A helix that mixes oily and charged side chains poses an awkward problem for a binder. Covering the oily ones means pushing water aside, and any polar neighbor that loses its water in the process needs a new hydrogen-bonding partner. Our target, a helix-turn-helix protein from Pedobacter africanus (possibly one domain of it), offers such a surface, with leucine, methionine and phenylalanine lying among acidic residues.

The target sequence: MRIVLTQIENTYDLELMEQQFYTELGIAIRSHRRSKNLSQDYMAKKLNISQTAYSKIEAGKSGFSAFRLRHIFKLLGIDPRIIIAPILEG

The starting binder, a nanobody: QVQLVESGGGLVQAGDSLRLSCAASGRTEIIGVMGWFRQAPGKERERVASIGAISGRTDYADSVKGRFTISRDNAKRTLYLQMNTLKPEDTAVYYCAALDIDRRFYWGQGTQVTVSS

Predicted structure:
Amino acid sequence: MRIVLTQIENTYDLELMEQQFYTELGIAIRSHRRSKNLSQDYMAKKLNISQTAYSKIEAGKSGFSAFRLRHIFKLLGIDPRIIIAPILEG
Amino acid sequence: QVQLVESGGGLVQAGDSLRLSCAASGRTEIIGVMGWFRQAPGKERERVASIGAISGRTDYADSVKGRFTISRDNAKRTLYLQMNTLKPEDTAVYYCAALDIDRRFYWGQGTQVTVSS
């Protein structure tokens, strides 16, 4: 937590952006998984979690560590080099 | 590291339009959401608008809905805020913000927008 910011912060607004972030990643992950014809169960097994837990990741309803995110990217061959990726391309 | 540089601020009259730009550089491949915040003197920094880097979904503060439009140009790595029908209450320093996959926020230095009556 960064407390040294010189300005008064509205933590609610920051949390809204974080929730939007999880939703964004879930959408991208689902799209890439489907493009490779992989099931949610397959992904869950590779990540050693339940299918329900995996489904929540894709729905943006579950936070996850940066380490787990990078593991998912590796499994799906997602290139993290695209800044602000075009959204309408699935 | 990600660097954000805002531009386009200035002094305008109520009812005018202004477009802010935010150029992003560095390791920008891990950015998932970008947005604009603003801070008026003595007030908390508040979110004005945000856009998902992947879906393009936008979200706006109620005070700016219908007047402001957030957009981006991925090829130029640039975020925009089109501000129409400006009011004196929109006077603030406007900051570009980005959120990466490690949930780290990045901030620009800010650009002043002043709206006179």

All structures and outcomes here come from computation, and none from experiment. Residues are numbered sequentially along each chain, with no antibody numbering scheme. The nanobody meets the target with its three variable loops, CDR1, CDR2 and CDR3, and part of its framework. Each mutant is built on the best design so far and replaces it only by doing better.

We begin with Glu29Asp in CDR1, where the binder's glutamate rests against target Arg81. With this swap, the complex is predicted to stay about as stable as before. The aspartate still reaches Arg81 and keeps the negative charge, so side-chain length seems to matter little here.

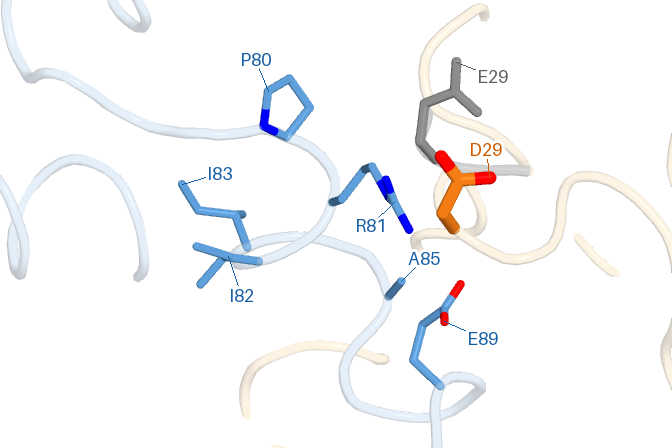
Glu29Asp, with the old side chain in gray, the new one in orange, and target residues including Pro80, Arg81 and Glu89 in blue. In every panel, a dashed line is a polar contact in that particular model; the text goes by what most predictions agree on, which may be fewer bonds.

Ala53Ser adds a hydroxyl to a CDR2 residue that only grazes target Glu24, Ile84, Pro86 and Ile87. Applied to this binder, the swap is predicted to be neutral for binding. Serine brushes the same residues plus Ala85, apparently without finding a useful partner.

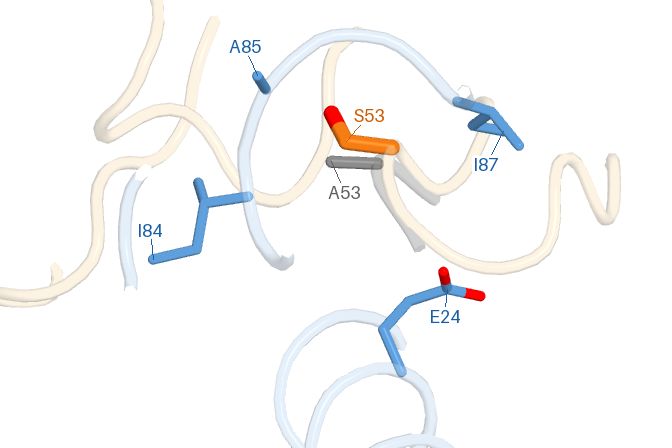
Ala53Ser beside target Glu24, Ile84, Ala85 and Ile87.

The next mutant pairs Val33Tyr in CDR1 with Ala97Asp in CDR3. The valine nestles against target Met17, Gln20 and Phe21, while the alanine lies just within reach of Met17. Predicted binding is greatly diminished by the pair, and no reliable bound arrangement emerges. Tyrosine may be too bulky, and aspartate may put a charge in oily surroundings, but their effects cannot be separated.

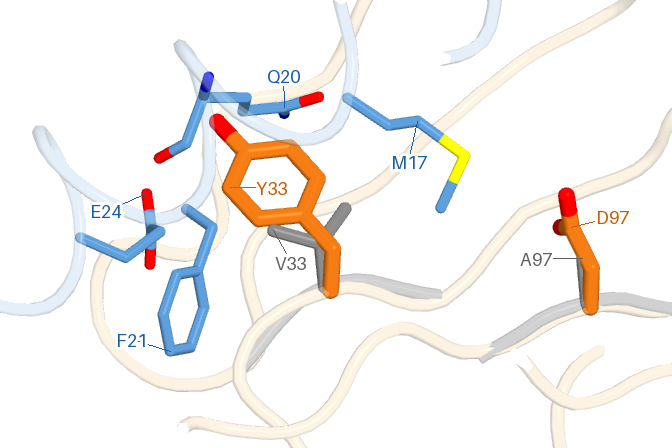
Val33Tyr and Ala97Asp laid onto the earlier design's pose, with target Met17, Gln20, Phe21 and Glu24.

Gly52Leu and Phe105Leu also arrive together. The CDR2 glycine skims target Gln20, Glu24 and Ile87, and the CDR3 phenylalanine covers target Leu14 and Met17. For binding, the computed result is a loss relative to the best design so far. The binder's placement becomes uncertain, leaving no contacts to interpret. Crowding where the glycine was, loss of the aromatic ring, or both could be responsible.

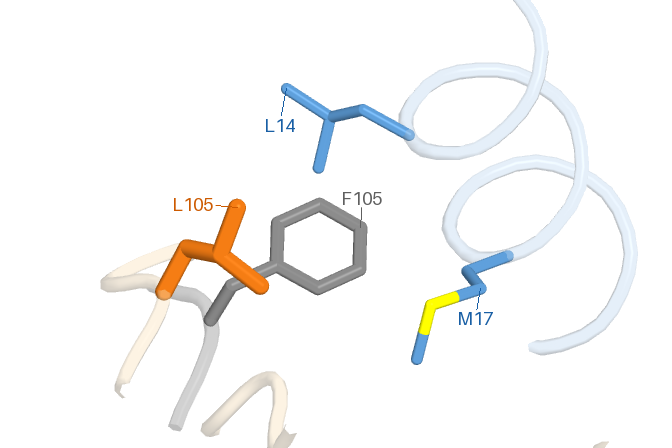
Phe105Leu with target Leu14 and Met17.

Ile54Asn changes a CDR2 residue that leans on target Glu24 and hydrogen-bonds to it through the backbone. The predicted effect on binding is negative. Asparagine ends up against target Ile83 and Pro86, with its links to Glu24 gone. This suggests that the oily isoleucine helps seat the loop on the target helix.

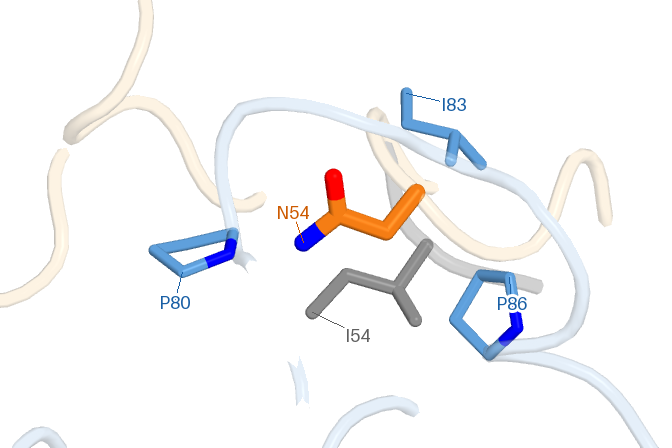
Ile54Asn, with the old binder laid onto the new pose, near target Pro80, Ile83 and Pro86.

Ser50Thr adds a methyl group to a CDR2 serine that hydrogen-bonds to target Gln20. Under this swap, modelled affinity holds steady. Threonine keeps the bond and touches target Met17. Elsewhere, binder Arg47 gains a salt bridge to target Asp13, while binder Ile101 leaves target Phe21, so the gains and losses may cancel.

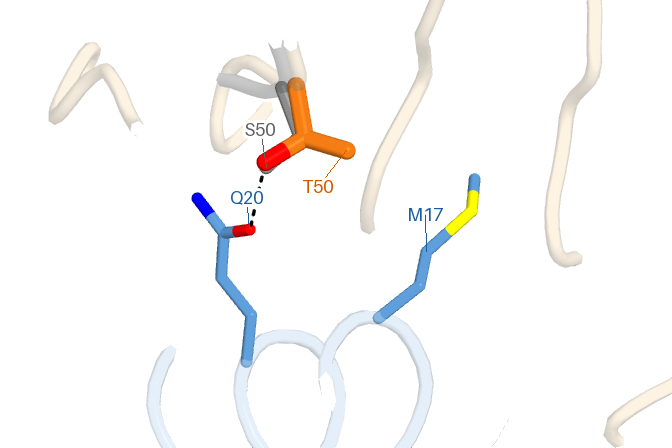
Ser50Thr next to target Met17 and Gln20.

Gly32Ala adds a methyl group in CDR1, where the glycine makes only glancing contact with target Phe21 and Glu24. Owing to this swap, the complex is predicted to strengthen. Alanine settles against the Phe21 ring, although binder Ile101 loses its own contact there. The methyl probably fills a small gap, and it may also make the loop less floppy. This mutant becomes the best design so far.

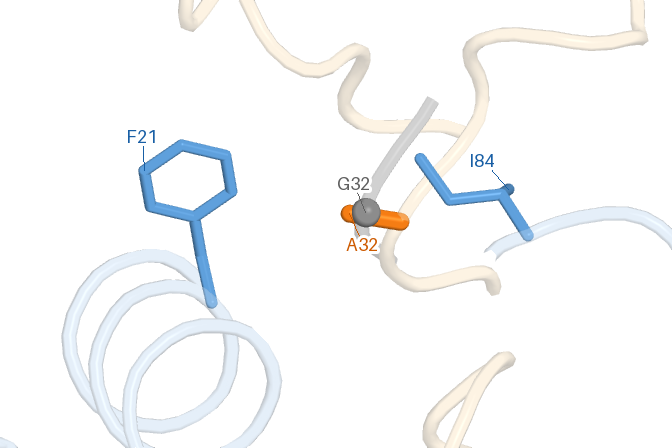
Gly32Ala with target Phe21 and Ile84.

On that background, Phe105Asn replaces the CDR3 ring that now lies across target Leu14, Met17 and Glu18. The swap is predicted to be roughly neutral for binding. Asparagine only brushes target Asn10 and Met17. In the binder's framework, Phe37 lets go of target Leu14, and Arg47 of target Asp13. The contacts do not explain why these losses cost so little. Phenylalanine stays.

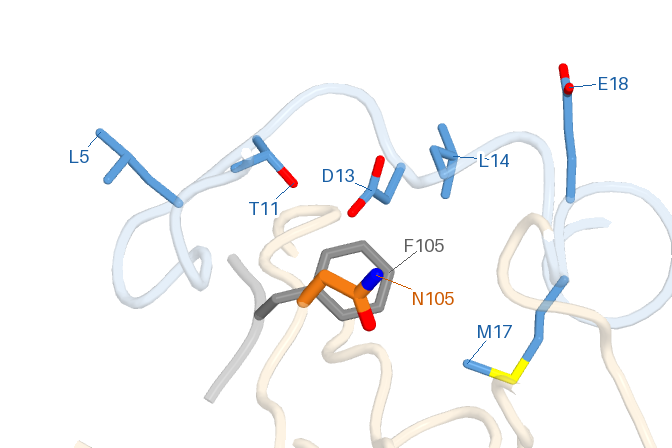
Phe105Asn among target residues including Asp13, Leu14, Met17 and Glu18.

Here we examine Gly52Ile, at the CDR2 glycine that sits lightly against target Gln20 and Glu24. Modelled binding is diminished by it. Isoleucine presses on target Gln20, Phe21 and Glu24, but the whole binder shifts. Some new contacts form elsewhere, yet binder Val33 and Ser50 lose their hold on target Gln20, and binder Ile54 loses its backbone hydrogen bond to target Glu24. The added bulk seems to act as a wedge.

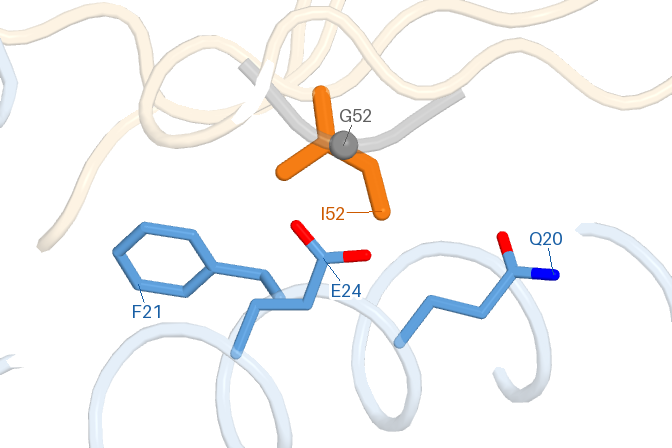
Gly52Ile with target Gln20, Phe21 and Glu24.

Ile54Thr revisits the CDR2 isoleucine, which now touches target Ile84 as well as Glu24. The predicted result for binding is a loss against the best design so far. Threonine keeps the backbone bond to Glu24, touches target Ala28 and hydrogen-bonds to the backbone of target Ile83, while binder Arg45 gains a backbone bond to target Asn10. Those contacts alone would not suggest a loss. Perhaps the new bonds, which must compete with water, cannot repay the missing hydrophobic surface.

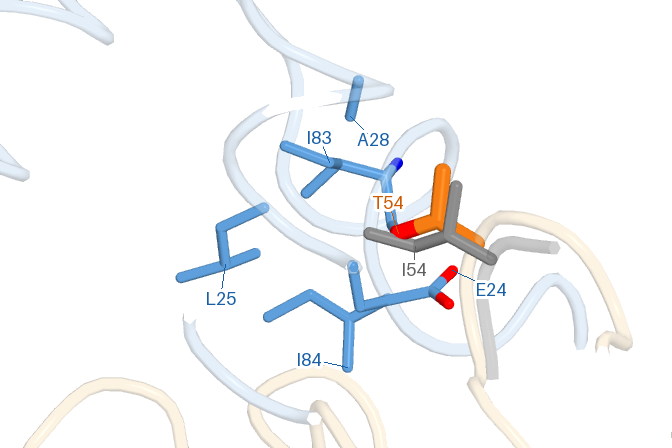
Ile54Thr with target Glu24, Leu25, Ala28, Ile83 and Ile84.

Asp102Glu lengthens a CDR3 side chain that forms a salt bridge with target Arg70 in the starting complex but has no lasting partner in the current one. Its computed effect on binding is neutral. Glutamate finds no steady contact either, and probably spends most of its time in water.

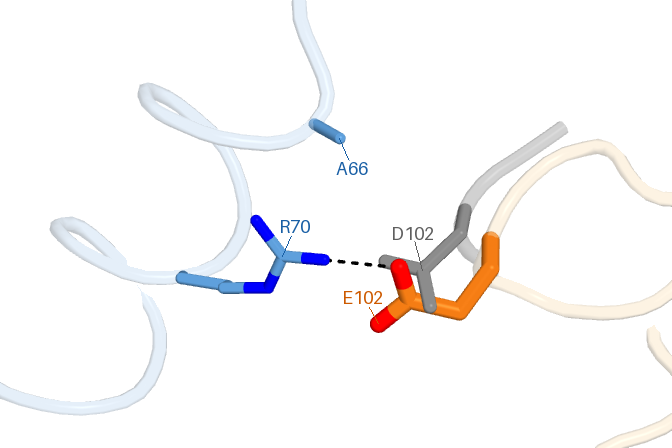
Asp102Glu with target Ala66 and Arg70.

Thr28Lys in CDR1 comes with Ser55Tyr in CDR2. The threonine scarcely meets target Leu88, while the serine hydrogen-bonds to target Glu24 through both backbone and side chain. Under these swaps, predicted affinity is about level. Lysine grazes target Arg81 and Glu89. Tyrosine keeps the backbone bond, lies along target Glu24, Ile27 and Ala28, and bonds to the Ala28 backbone. Binder Ile30 also gains contacts around target Pro80 as binder Ile101 withdraws from it. The new contacts may simply offset the lost ones, and neither swap is kept.

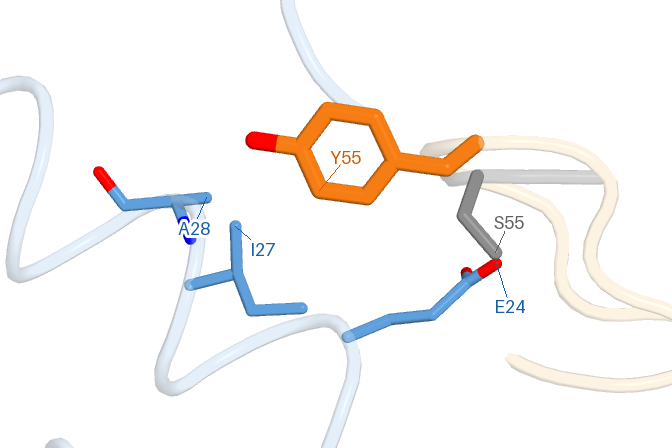
Ser55Tyr beside target Glu24, Ile27 and Ala28.

Val33Gln puts a longer, polar side chain where the CDR1 valine meets target Met17, Gln20 and Phe21. Owing to this swap, the modelled complex weakens sharply, and the binder can no longer be placed with confidence. A plausible reading is that this spot suits a compact, oily group and has neither room nor partners for an amide.

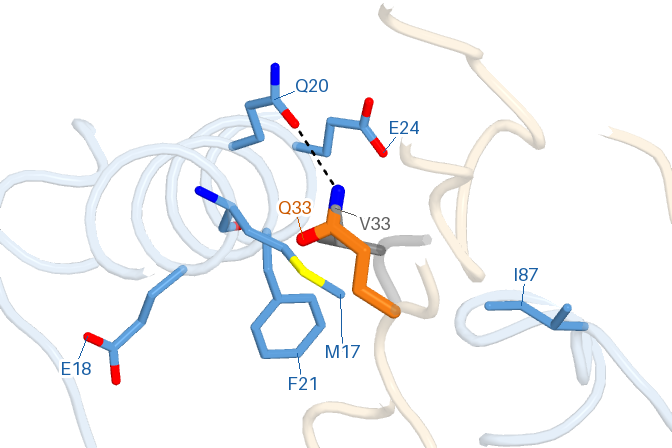
Val33Gln among target residues including Met17, Gln20, Phe21 and Glu24.

Ala97Thr and Phe105Tyr each bring a hydroxyl into CDR3. The alanine is at the fringe of target Met17, and the phenylalanine rests on target Leu14, Met17 and Glu18. Applied together, the swaps are predicted to be beneficial for binding. Threonine still only grazes Met17, whereas tyrosine keeps a ring on Leu14 and Met17 and adds a hydrogen bond to the Leu14 backbone. That bond is a tempting explanation, but neither swap is tested alone. Both join Ala32 in the best design so far.

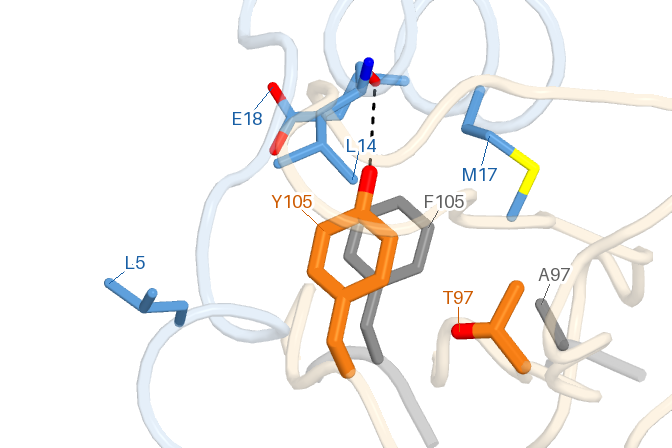
Phe105Tyr and Ala97Thr with target Leu5, Leu14, Met17 and Glu18.

Next we examine Tyr105Gly, at the tyrosine that covers target Leu14 and Met17 and bonds to the Leu14 backbone. Binding is expected to be diminished by it. Glycine makes only faint contact with target Thr6, and binder Arg47 loses target Asp13, which pairs with binder Arg45 instead. Losing both ring and hydroxyl probably matters, although the earlier tolerance of asparagine warns against calling the ring essential.

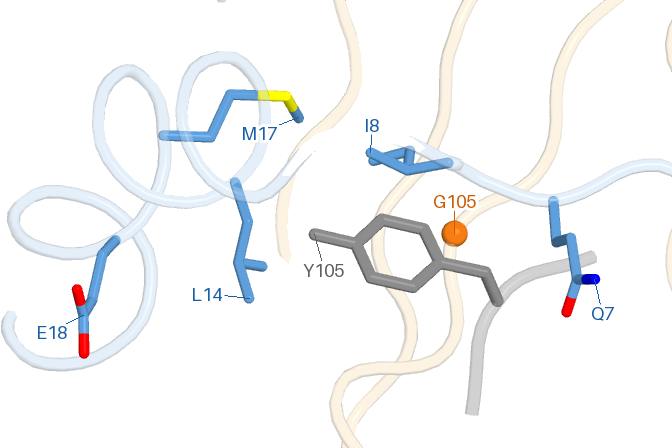
Tyr105Gly with target residues including Leu14, Met17 and Glu18.

Ile54Asn now appears on the updated background, where the isoleucine touches target Glu24, Ala28 and Ile87 and retains its backbone bond to Glu24. The computed result for binding is a loss relative to the best design so far. This time asparagine holds on to Glu24 but gives up Ala28 and Ile87. Since the backbone bond survives, the nonpolar side chain appears to make its own contribution.

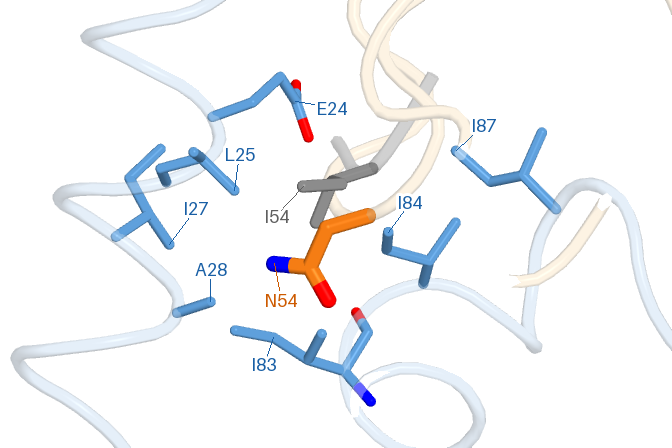
Ile54Asn among target residues including Glu24, Ala28, Ile84 and Ile87.

Val33Ser puts a small, polar residue in place of the CDR1 valine that contacts target Met17, Gln20 and Phe21. The predicted effect on binding is strongly negative. Serine reaches only Met17, and the surroundings rearrange. Despite some new contacts, binder Phe37 loses target Met17, binder Leu99 loses target Phe21, and binder Ile54 loses its backbone bond to target Glu24. Valine seems to be an anchor that also holds its neighbors in position.

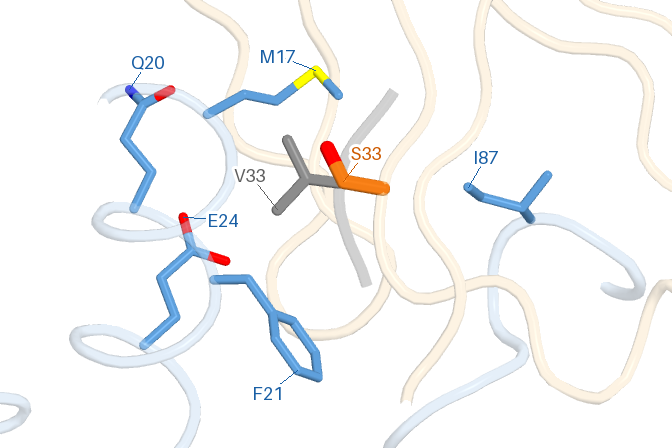
Val33Ser with target Met17, Gln20, Phe21, Glu24 and Ile87.

Ala32Val enlarges the CDR1 alanine that sits against target Phe21. Under this swap, predicted affinity goes up. Valine keeps Phe21 and extends to target Glu24 and Leu25, while binder Ile101 picks up target Phe73. The progression from glycine to alanine to valine suggests a largely hydrophobic hollow being filled step by step. The valine is carried forward.

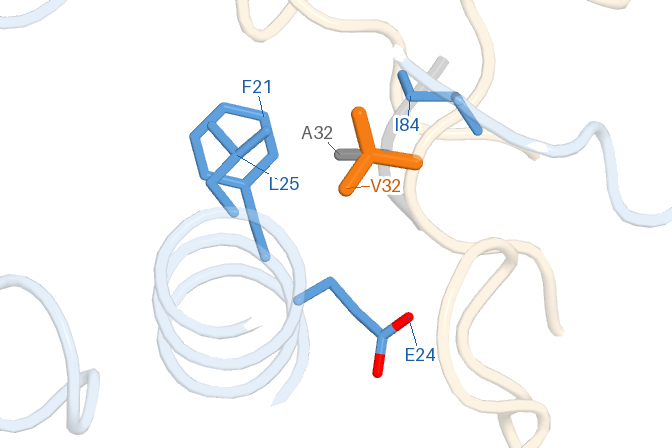
Ala32Val with target Phe21, Glu24, Leu25 and Ile84.

Gly52Asn places an amide at the CDR2 glycine, which lightly touches target Gln20, Glu24 and Ile87. Owing to this swap, the complex is predicted to weaken greatly. Asparagine makes no firm contact, and the binder shifts. Binder Arg57 gains a salt bridge to target Glu24, among other new contacts, but binder Val32 comes off target Glu24 and Leu25, and binder Val33 off target Gln20. Oily and polar replacements both displace the binder, so lack of room, or a need for glycine's flexible backbone, is the likely cause.

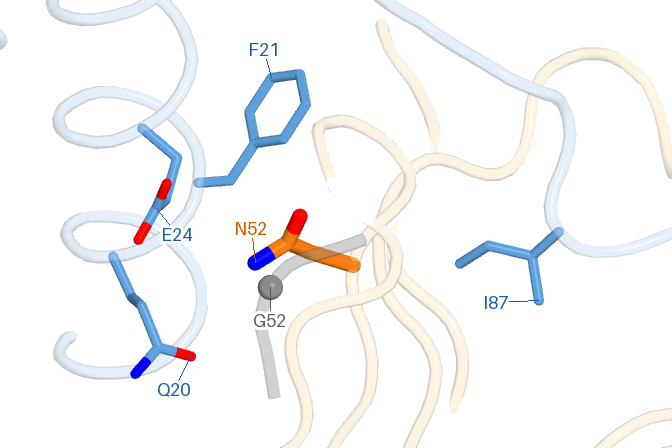
Gly52Asn with target Gln20, Phe21, Glu24 and Ile87.

The best design overall carries Gly32Val, Ala97Thr and Phe105Tyr. It is predicted to bind far better than the starting nanobody, and its interface is modelled with confidence.

Its sequence: QVQLVESGGGLVQAGDSLRLSCAASGRTEIIVVMGWFRQAPGKERERVASIGAISGRTDYADSVKGRFTISRDNAKRTLYLQMNTLKPEDTAVYYCTALDIDRRYYWGQGTQVTVSS

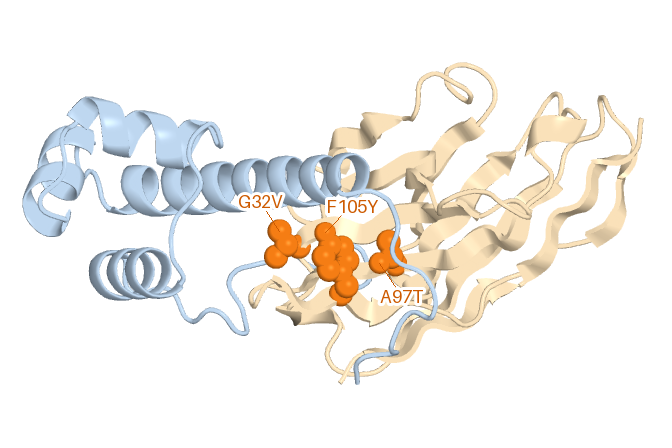
The whole final complex, with the target in pale blue, the binder in pale orange, and the side chains that differ from the start as orange spheres.

So what does this target want from a binder? Above all, the predictions favor compact hydrophobic side chains against the helix face bearing target Met17, Phe21 and Leu25. Valine is the best of the residues tried at binder positions 32 and 33, and polar replacements at 33, whether longer or shorter, are heavily penalized. Binder Leu99 and Ile101 extend that oily cover. Over target Leu14 and Met17, the favored choice is binder Tyr105, accompanied by Thr97, and cutting the tyrosine back to glycine is a loss.

The favored designs also give the helix's polar residues partners, with binder Ser50 and the Arg57 backbone bonding to target Gln20, and the backbone of binder residues 53 to 55 to target Glu24. That arrangement does best with glycine at binder position 52 and hydrophobic isoleucine at 54, so avoid bulk at the former and polarity at the latter. Conservative swaps at binder positions 29, 50, 53 and 102 change little. Extra contacts alone are a poor guide here: the predictions favor those that can be added while the binder stays seated on the helix.